# Side-chain swaps in a minibinder against a bacterial peptidase A2 domain

The binder covers a varied surface on its target, a bacterial peptidase A2 domain-containing protein: an exposed strand edge, a hydrophobic patch, a short acidic helix and the surrounding loops.

Target sequence: MAIDLRVVHGLPIVCIDVIFSGRQLHLENVLLDTGSAGTILDADKVAEIGVRPEGTDRTAIIHGVGGTEIVFTKWFDAVVLGDWTVSECKIEIGAMDYGIEIDGILGFDFIRTAGLIIDSNKMQVYATH

Starting binder, 91 residues: SFPSIKVEYDPNDPEDQEELKAAYIKDAERMSARVLRKYREAGREDYEEVKRQIAELMKELLDPNASFEQFVKNWIELYNFIVDARIALRQ

Predicted complex (target, then binder):
């Protein structure tokens, strides 16, 4: 099944659902970014389903255009894109202070794992089986 | 495009602890400003109380005598306060 790819501020945006400890959250403004090595979700948004740092969480510093940011890592039960589900996802959580309002970034790690085809001509995203 | 490079740190390495500490503080400042902006924009009656409590938690976070382990606990306390404040915005 294909889902719509939107363009917001010139960037490709999709909707996803995430599941953490059996709790589901819908994210409307998620960037598809093949130039990102990792998948990052907004700290304020995921807090709604109880995603919280613990002293034992692995952390990383992300070096980007806006400087450096610390992220912590959580295991999510699943990420859902249309009718496609990626289970047991390792996802970073950060402040997402990029000057535009986005809820997260699906990076190349997710795009590869899900086998996503991005059709910029039809403005659609779908997965191959 | 949003290119980024991820660097992982060893929380048991003292040099990594100092770099992590600076990054934790910067994130705390960003999260504090963001939630307080949302409180102000929403016209919340408890804005000044939430602002005061965040300032207290920031003061504890900046304690120069805390071990790295205590620093991380203090950061988590501030993070959880901010999270709870955001949940209250949603009712």
């Amino acid at each position: 099944m294909a889902i719509d790819l939107r363009v917001v501020h010139g960037l490709p945006i999709v909707c996803i659902d995430v599941i953490f400890s059996g709790r589901q959250l819908h994210l409307e403004n998620v960037l598809l970014d093949t130039g990102s090595a990792g998948t990052i979700l907004d700290a304020d948004k995921v807090a709604e389903i109880g995603v919280r740092p613990e002293g034992t969480d692995r952390t990383a510093i992300i070096h980007g255009v806006g400087g450096t940011e610390i992220v912590f890592t959580k295991w999510f039960d699943a990420v859902v894109l249309g009718d496609w589900t990626v289970s047991e996802c390792k996802i970073e959580i950060g402040a997402m202070d990029y000057g535009i309002e986005i809820d997260g970034i699906l990076g190349f790690d997710f795009i590869r794992t899900a086998g996503l085809i991005i059709d910029s001509n039809k403005m659609q995203v779908y997965a191959t089986h | 495009s949003f290119p980024s490079i991820k660097v992982e740190y060893d929380p048991n390495d003292p040099e990594d602890q100092e770099e992590l500490k600076a990054a934790y503080i910067k994130d705390a400042e960003r999260m504090s400003a963001r939630v307080l902006r949302k409180y102000r924009e929403a016209g919340r009656e408890d804005y000044e109380e939430v602002k005061r409590q965040i300032a207290e938690l920031m003061k504890e976070l900046l304690d120069p005598n805390a071990s790295f382990e205590q620093f991380v606990k203090n950061w988590i306390e501030l993070y959880n306060f901010i999270v709870d404040a955001r949940i209250a915005l949603r009712q």

At the start, binder strand 1 pairs with target I61 and H63, helix 1 crosses target I70 and reaches D42 and D44, and helix 3 lies along target R52, P53 and F72. All structures and binding outcomes here are computed predictions, not measurements.

Each mutant is built on and compared with the current lead, initially the starting binder. Swaps always refer to binder residues.

## N80L

Q: What does N80L do in helix 3?

A: Predicted affinity holds steady. Leucine gives up the hydrogen bond to target R52 and rests against R52 and P53. Binder D84 loses its salt bridge to target R52 while binder R86 gains one to target D42, so the changes may cancel.

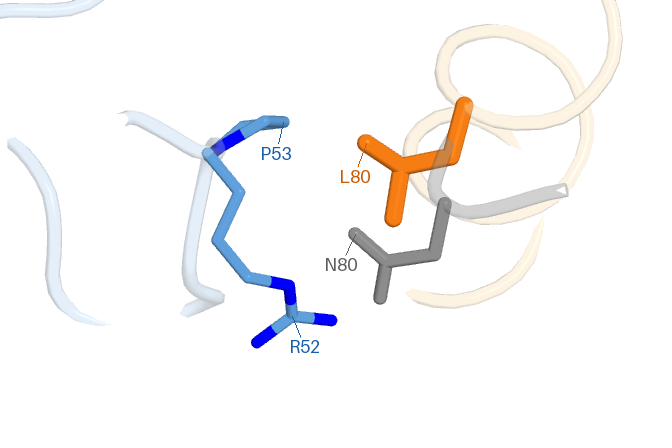
N80L is shown near target R52 and P53, with the old side chain gray, the new one orange and target residues blue. Only one of the repeated predictions is pictured each time, with dashes for its possible hydrogen bonds; the text counts only contacts that most of the models share.

## N80Y

Q: How does N80Y fare at the same position?

A: The modelled interaction gets weaker. Tyrosine lies against target R52 without the hydrogen bond. Leucine also loses that bond at no cost, so the ring's bulk is the likelier problem.

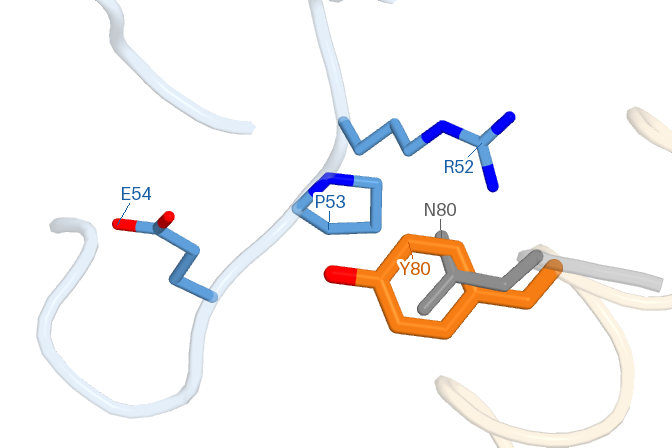
N80Y appears beside target R52, P53 and E54.

## K6W+Y9E

Q: What follows from K6W+Y9E, in strand 1 and the next loop?

A: Predicted affinity is about the same. Tryptophan drops the salt bridge to target E92 and only grazes I61 and I62, while glutamate loses tyrosine's packing against target I61. Those contacts appear dispensable here.

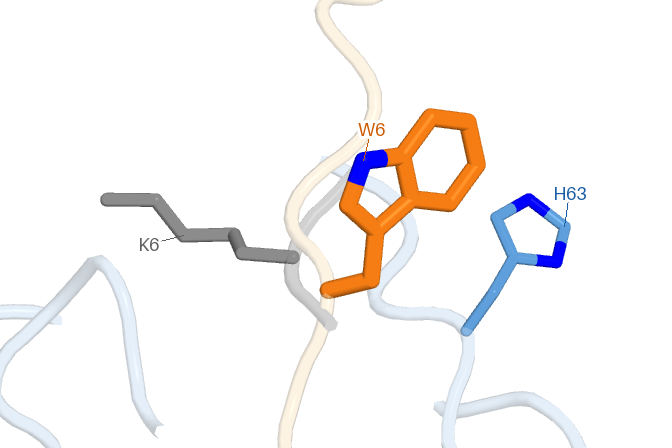
K6W is shown near target H63, with the old binder overlaid on the new pose.

## N80S

Q: What about the small polar side chain of N80S?

A: The modelled interaction is essentially unchanged. Serine hardly reaches target R52, again suggesting that asparagine's hydrogen bond contributes little.

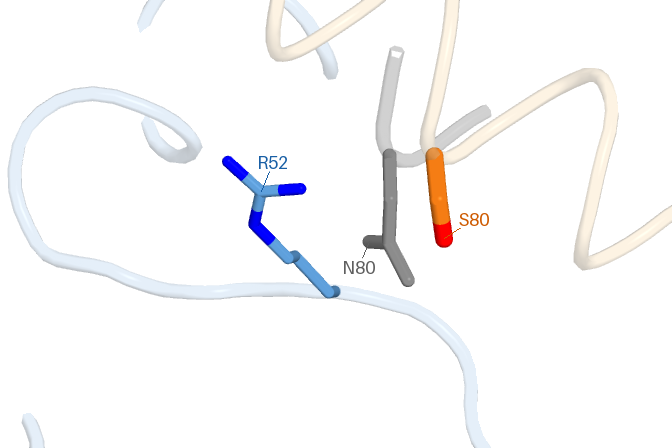
N80S is drawn with target R52.

## V83S

Q: Does V83S, a turn further along helix 3, matter?

A: In this background, predicted affinity stays level. Valine's packing against target R52 gives way to light contact with A47 and R52, at no apparent cost.

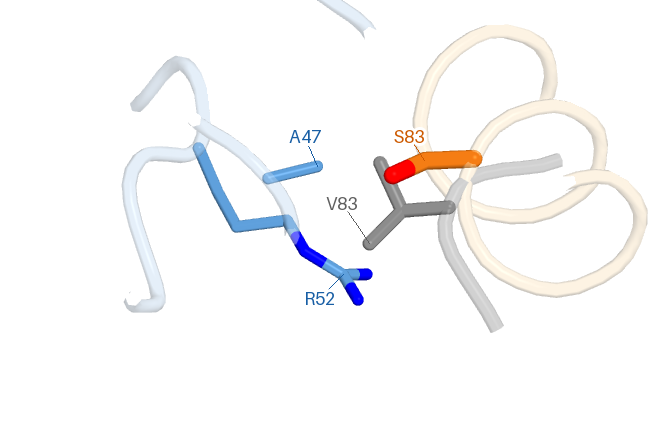
V83S sits beside target A47 and R52.

## V83D

Q: What if V83D puts a negative charge there?

A: Predicted affinity hardly moves. Aspartate forms a salt bridge with target R52 but also approaches target D44, so attraction and repulsion may offset each other.

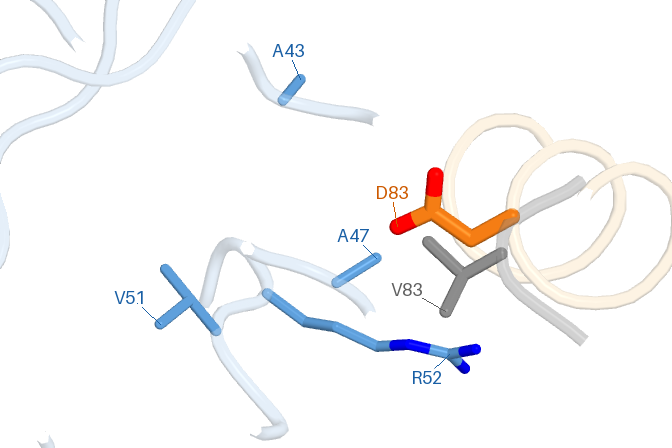
V83D is shown among target A43, A47, V51 and R52.

## I76H

Q: How does helix 3 respond to I76H?

A: The modelled interaction keeps its strength. Histidine covers target P53 and E54 as isoleucine does, suggesting that this spot accepts some polarity. The starting binder remains the current lead.

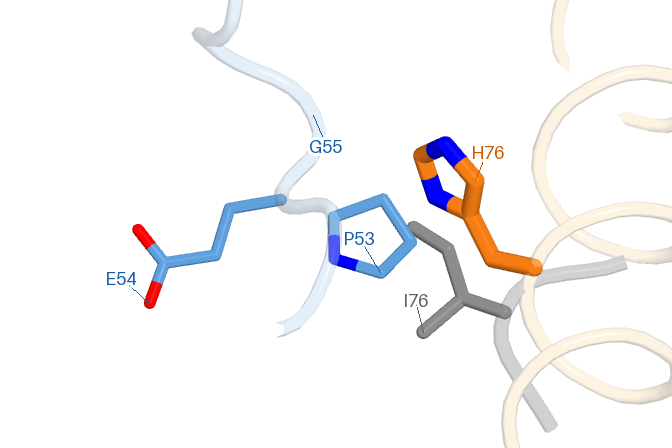
I76H appears with target P53, E54 and G55.

## F2L+M31R

Q: What comes of F2L+M31R, in the N-terminal loop and helix 1?

A: Predicted affinity increases, and this mutant becomes the current lead. Leucine loses phenylalanine's backbone hydrogen bond to target D33 and its packing against Y98. Arginine forms a salt bridge with target D44, where methionine has no lasting contact. That pairing is a plausible cause, but neither swap is tested alone.

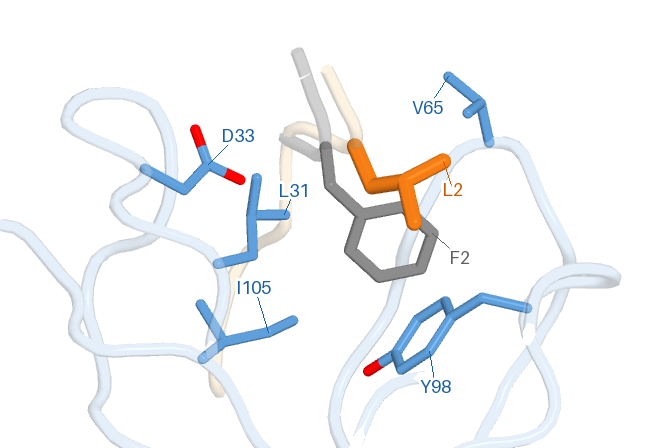
F2L is shown near target D33, V65 and Y98.

## E19I

Q: What is the effect of E19I in helix 1?

A: The modelled interaction gets stronger, and the swap is kept. Both side chains only brush target I61, and binder R31 loses its salt bridge to target D44, so the contacts do not explain the gain.

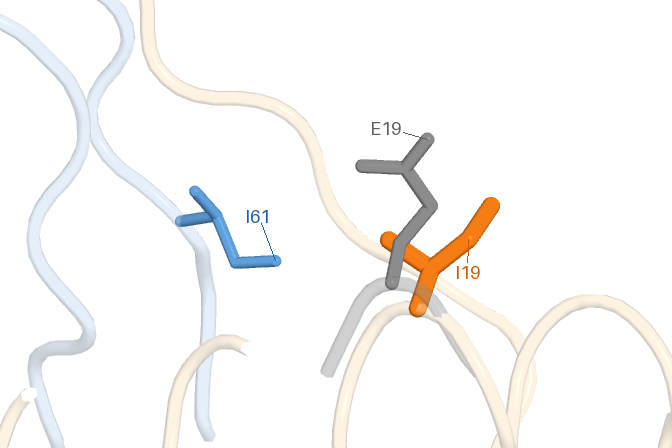
E19I is drawn beside target I61.

## R30V

Q: And R30V, further along helix 1?

A: Predicted affinity increases, so R30V joins the current lead. Arginine scarcely meets target T68, whereas valine sits against target D97. Binder R34 regains a salt bridge to target D42 and binder W75 meets target F72, although the links from binder K26 to target T68 and binder R90 to target E48 break. The shorter side chain may let the helices settle differently.

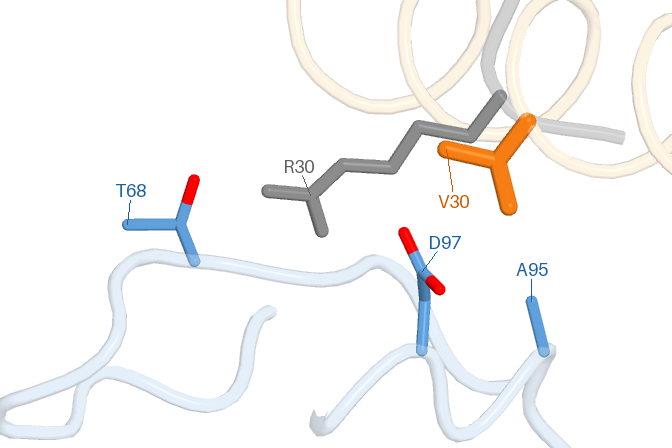
R30V appears with target T68, A95 and D97.

## R34E

Q: What happens when R34E reverses a charge on helix 1?

A: Predicted affinity decreases, so arginine stays. The swap removes salt bridges to target D42 and D44 and a hydrogen bond to the backbone of A95, and it places glutamate near target D97. This acidic patch probably favors a positive partner.

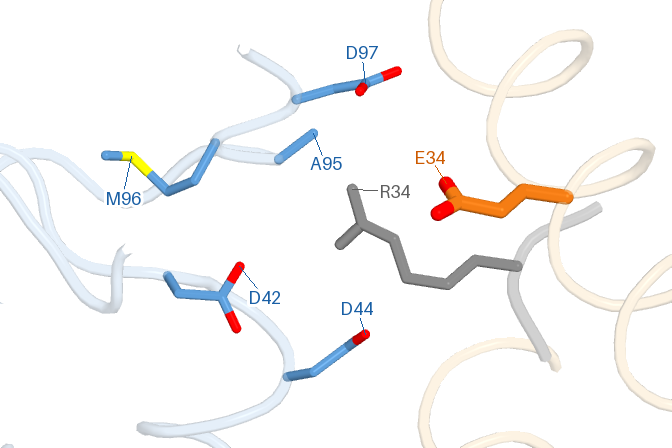
R34E is shown among target D42, D44, A95 and D97.

## V83S with F2L+E19I+R30V+M31R

Q: How does V83S behave on the current lead?

A: This time the modelled interaction gets stronger, and serine is carried forward. It touches target A47 and R52 more lightly than valine, but binder R31 now meets target A43 and binder R90 recovers its salt bridge to target E48. Binder R86 loses its bridge to target D44. A smaller residue may help its neighbors seat, though only in some backgrounds.

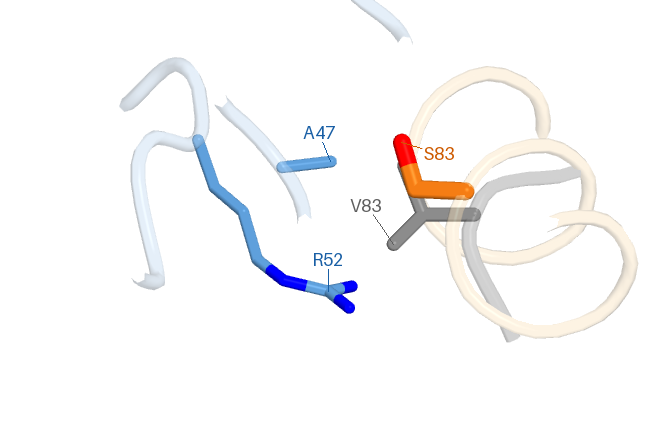
V83S is drawn next to target A47 and R52.

## Y79H

Q: What does a different ring, Y79H, do in helix 3?

A: Predicted affinity is little changed, and tyrosine stays. Histidine loses touch with target A43 but still lies against P53 and F72, which may be the contacts that matter.

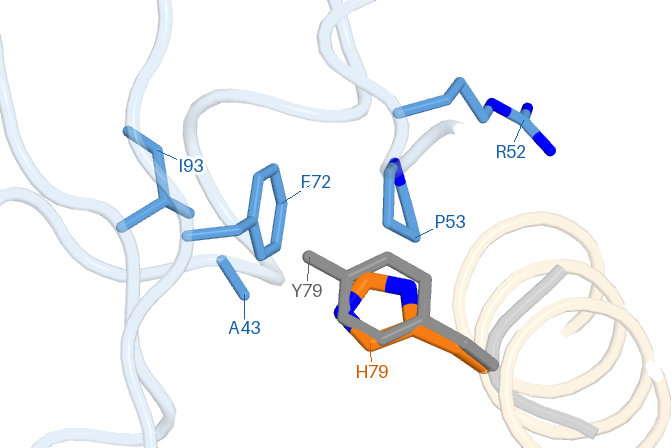
Y79H appears near target A43, P53 and F72.

## Y79L+S83E

Q: How does Y79L+S83E fare in the same helix?

A: The modelled interaction gets far weaker. Leucine keeps target P53 but loses A43 and F72, while glutamate presses against target A47 and R52, its charge close to D44. Binder W75 also leaves target F72, and binder R31 leaves target A43 and D44, though new hydrogen bonds form elsewhere. Lost aromatic packing and repulsion could both contribute, but their shares cannot be separated.

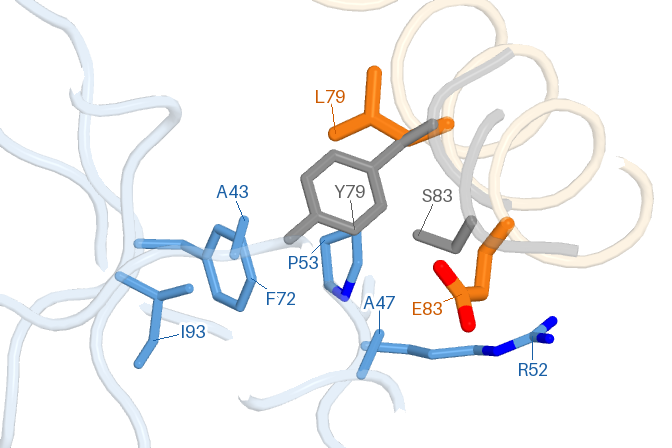
Y79L+S83E is shown with target A43, A47, R52, P53 and F72.

## I5H+V7M

Q: What does I5H+V7M do to strand 1?

A: Predicted affinity stays about the same, and neither swap is kept. The backbone hydrogen bonds to target H63 and I61 persist, and histidine adds packing against H63. Strand pairing uses the main chain, which probably explains the tolerance.

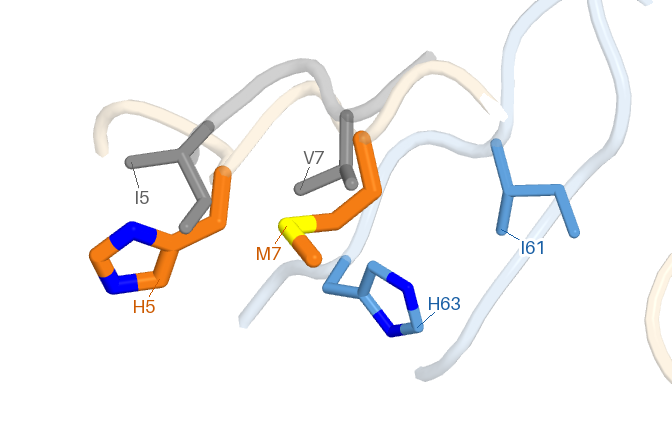
I5H+V7M appears alongside target I61 and H63.

## E8Y+R86F

Q: What about E8Y+R86F, after strand 1 and in helix 3?

A: The modelled interaction is comparable, so the current lead stands. Tyrosine trades a salt bridge with target R58 for packing against R58 and A60. Phenylalanine rests on target D44, which arginine only skims, while binder R90 loses packing against target E48. These exchanges seem to balance.

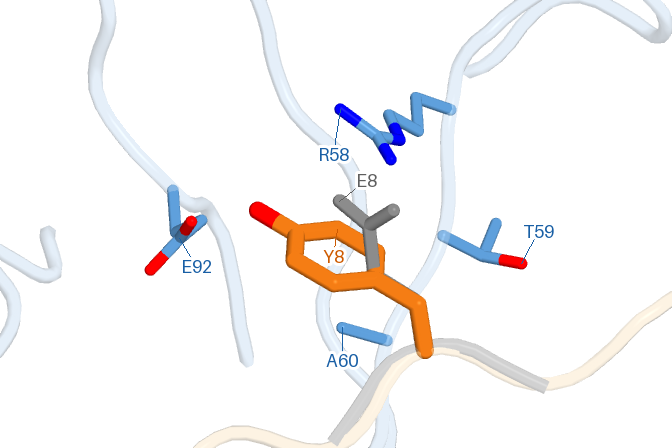
E8Y is drawn with target R58, T59, A60 and E92.

## S83N

Q: How does S83N affect helix 3?

A: Predicted affinity decreases, and serine stays. Asparagine sits more firmly against target A47 and binder R86 regains its bridge to target D44, but binder R31 loses target A43. The extra bulk may undo the fit that serine allows in this background.

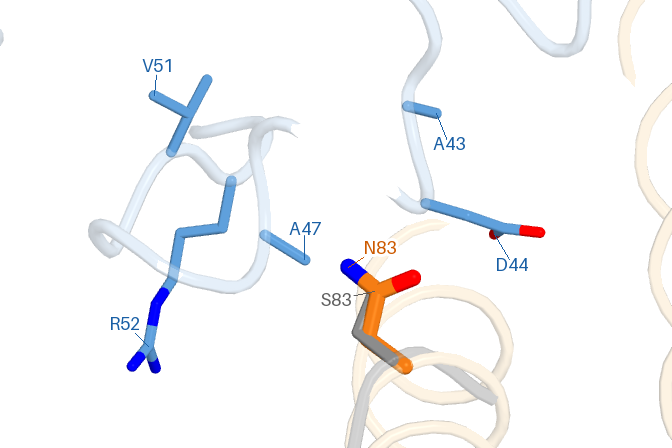
S83N is shown near target A43, D44, A47 and R52.

## I5L

Q: Does I5L make a difference in strand 1?

A: Predicted affinity is steady, and the swap is not kept. Leucine makes the same backbone hydrogen bond to target H63 as isoleucine.

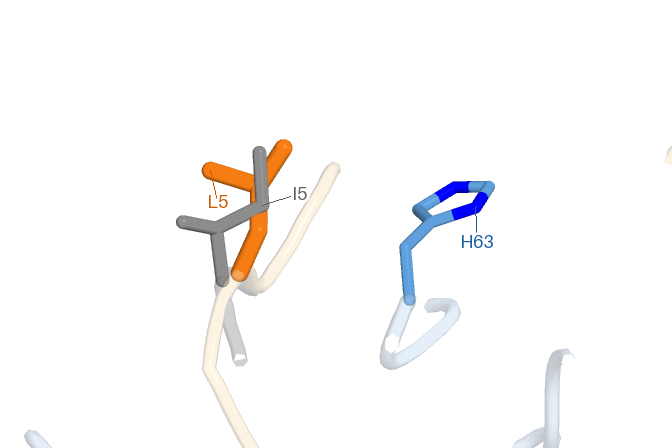
I5L appears beside target H63.

## What the target wants from a binder

The best design overall carries F2L+E19I+R30V+M31R+V83S. Its predicted affinity is far higher than the starting binder's, and its interface is modelled with confidence.

Final sequence: SLPSIKVEYDPNDPEDQEILKAAYIKDAEVRSARVLRKYREAGREDYEEVKRQIAELMKELLDPNASFEQFVKNWIELYNFISDARIALRQ

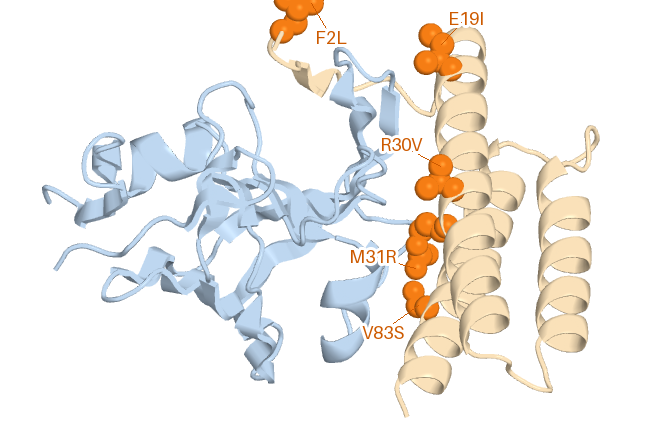
The whole final complex shows the target in pale blue, the binder in pale orange and the side chains that differ from the start as orange spheres.

The predictions favor a strand whose positions 5 and 7 pair through the backbone with target H63 and I61, with some freedom of side chain. On helix 1, they favor arginine at 34 facing target D42 and D44, probably helped by arginine at 31, and hydrophobic residues in place of the charged ones at 19 and 30.

On helix 3, they favor rings at 75 and 79 against target P53 and F72, although position 75 is never varied and the need for a ring at 79 is inferred from a double swap. Small serine suits position 83 once the other swaps are present, while 76 and 80 accept polar or nonpolar residues. The predictions argue against a negative charge at 34, a bulky ring at 80, asparagine at 83, and leucine at 79 combined with glutamate at 83.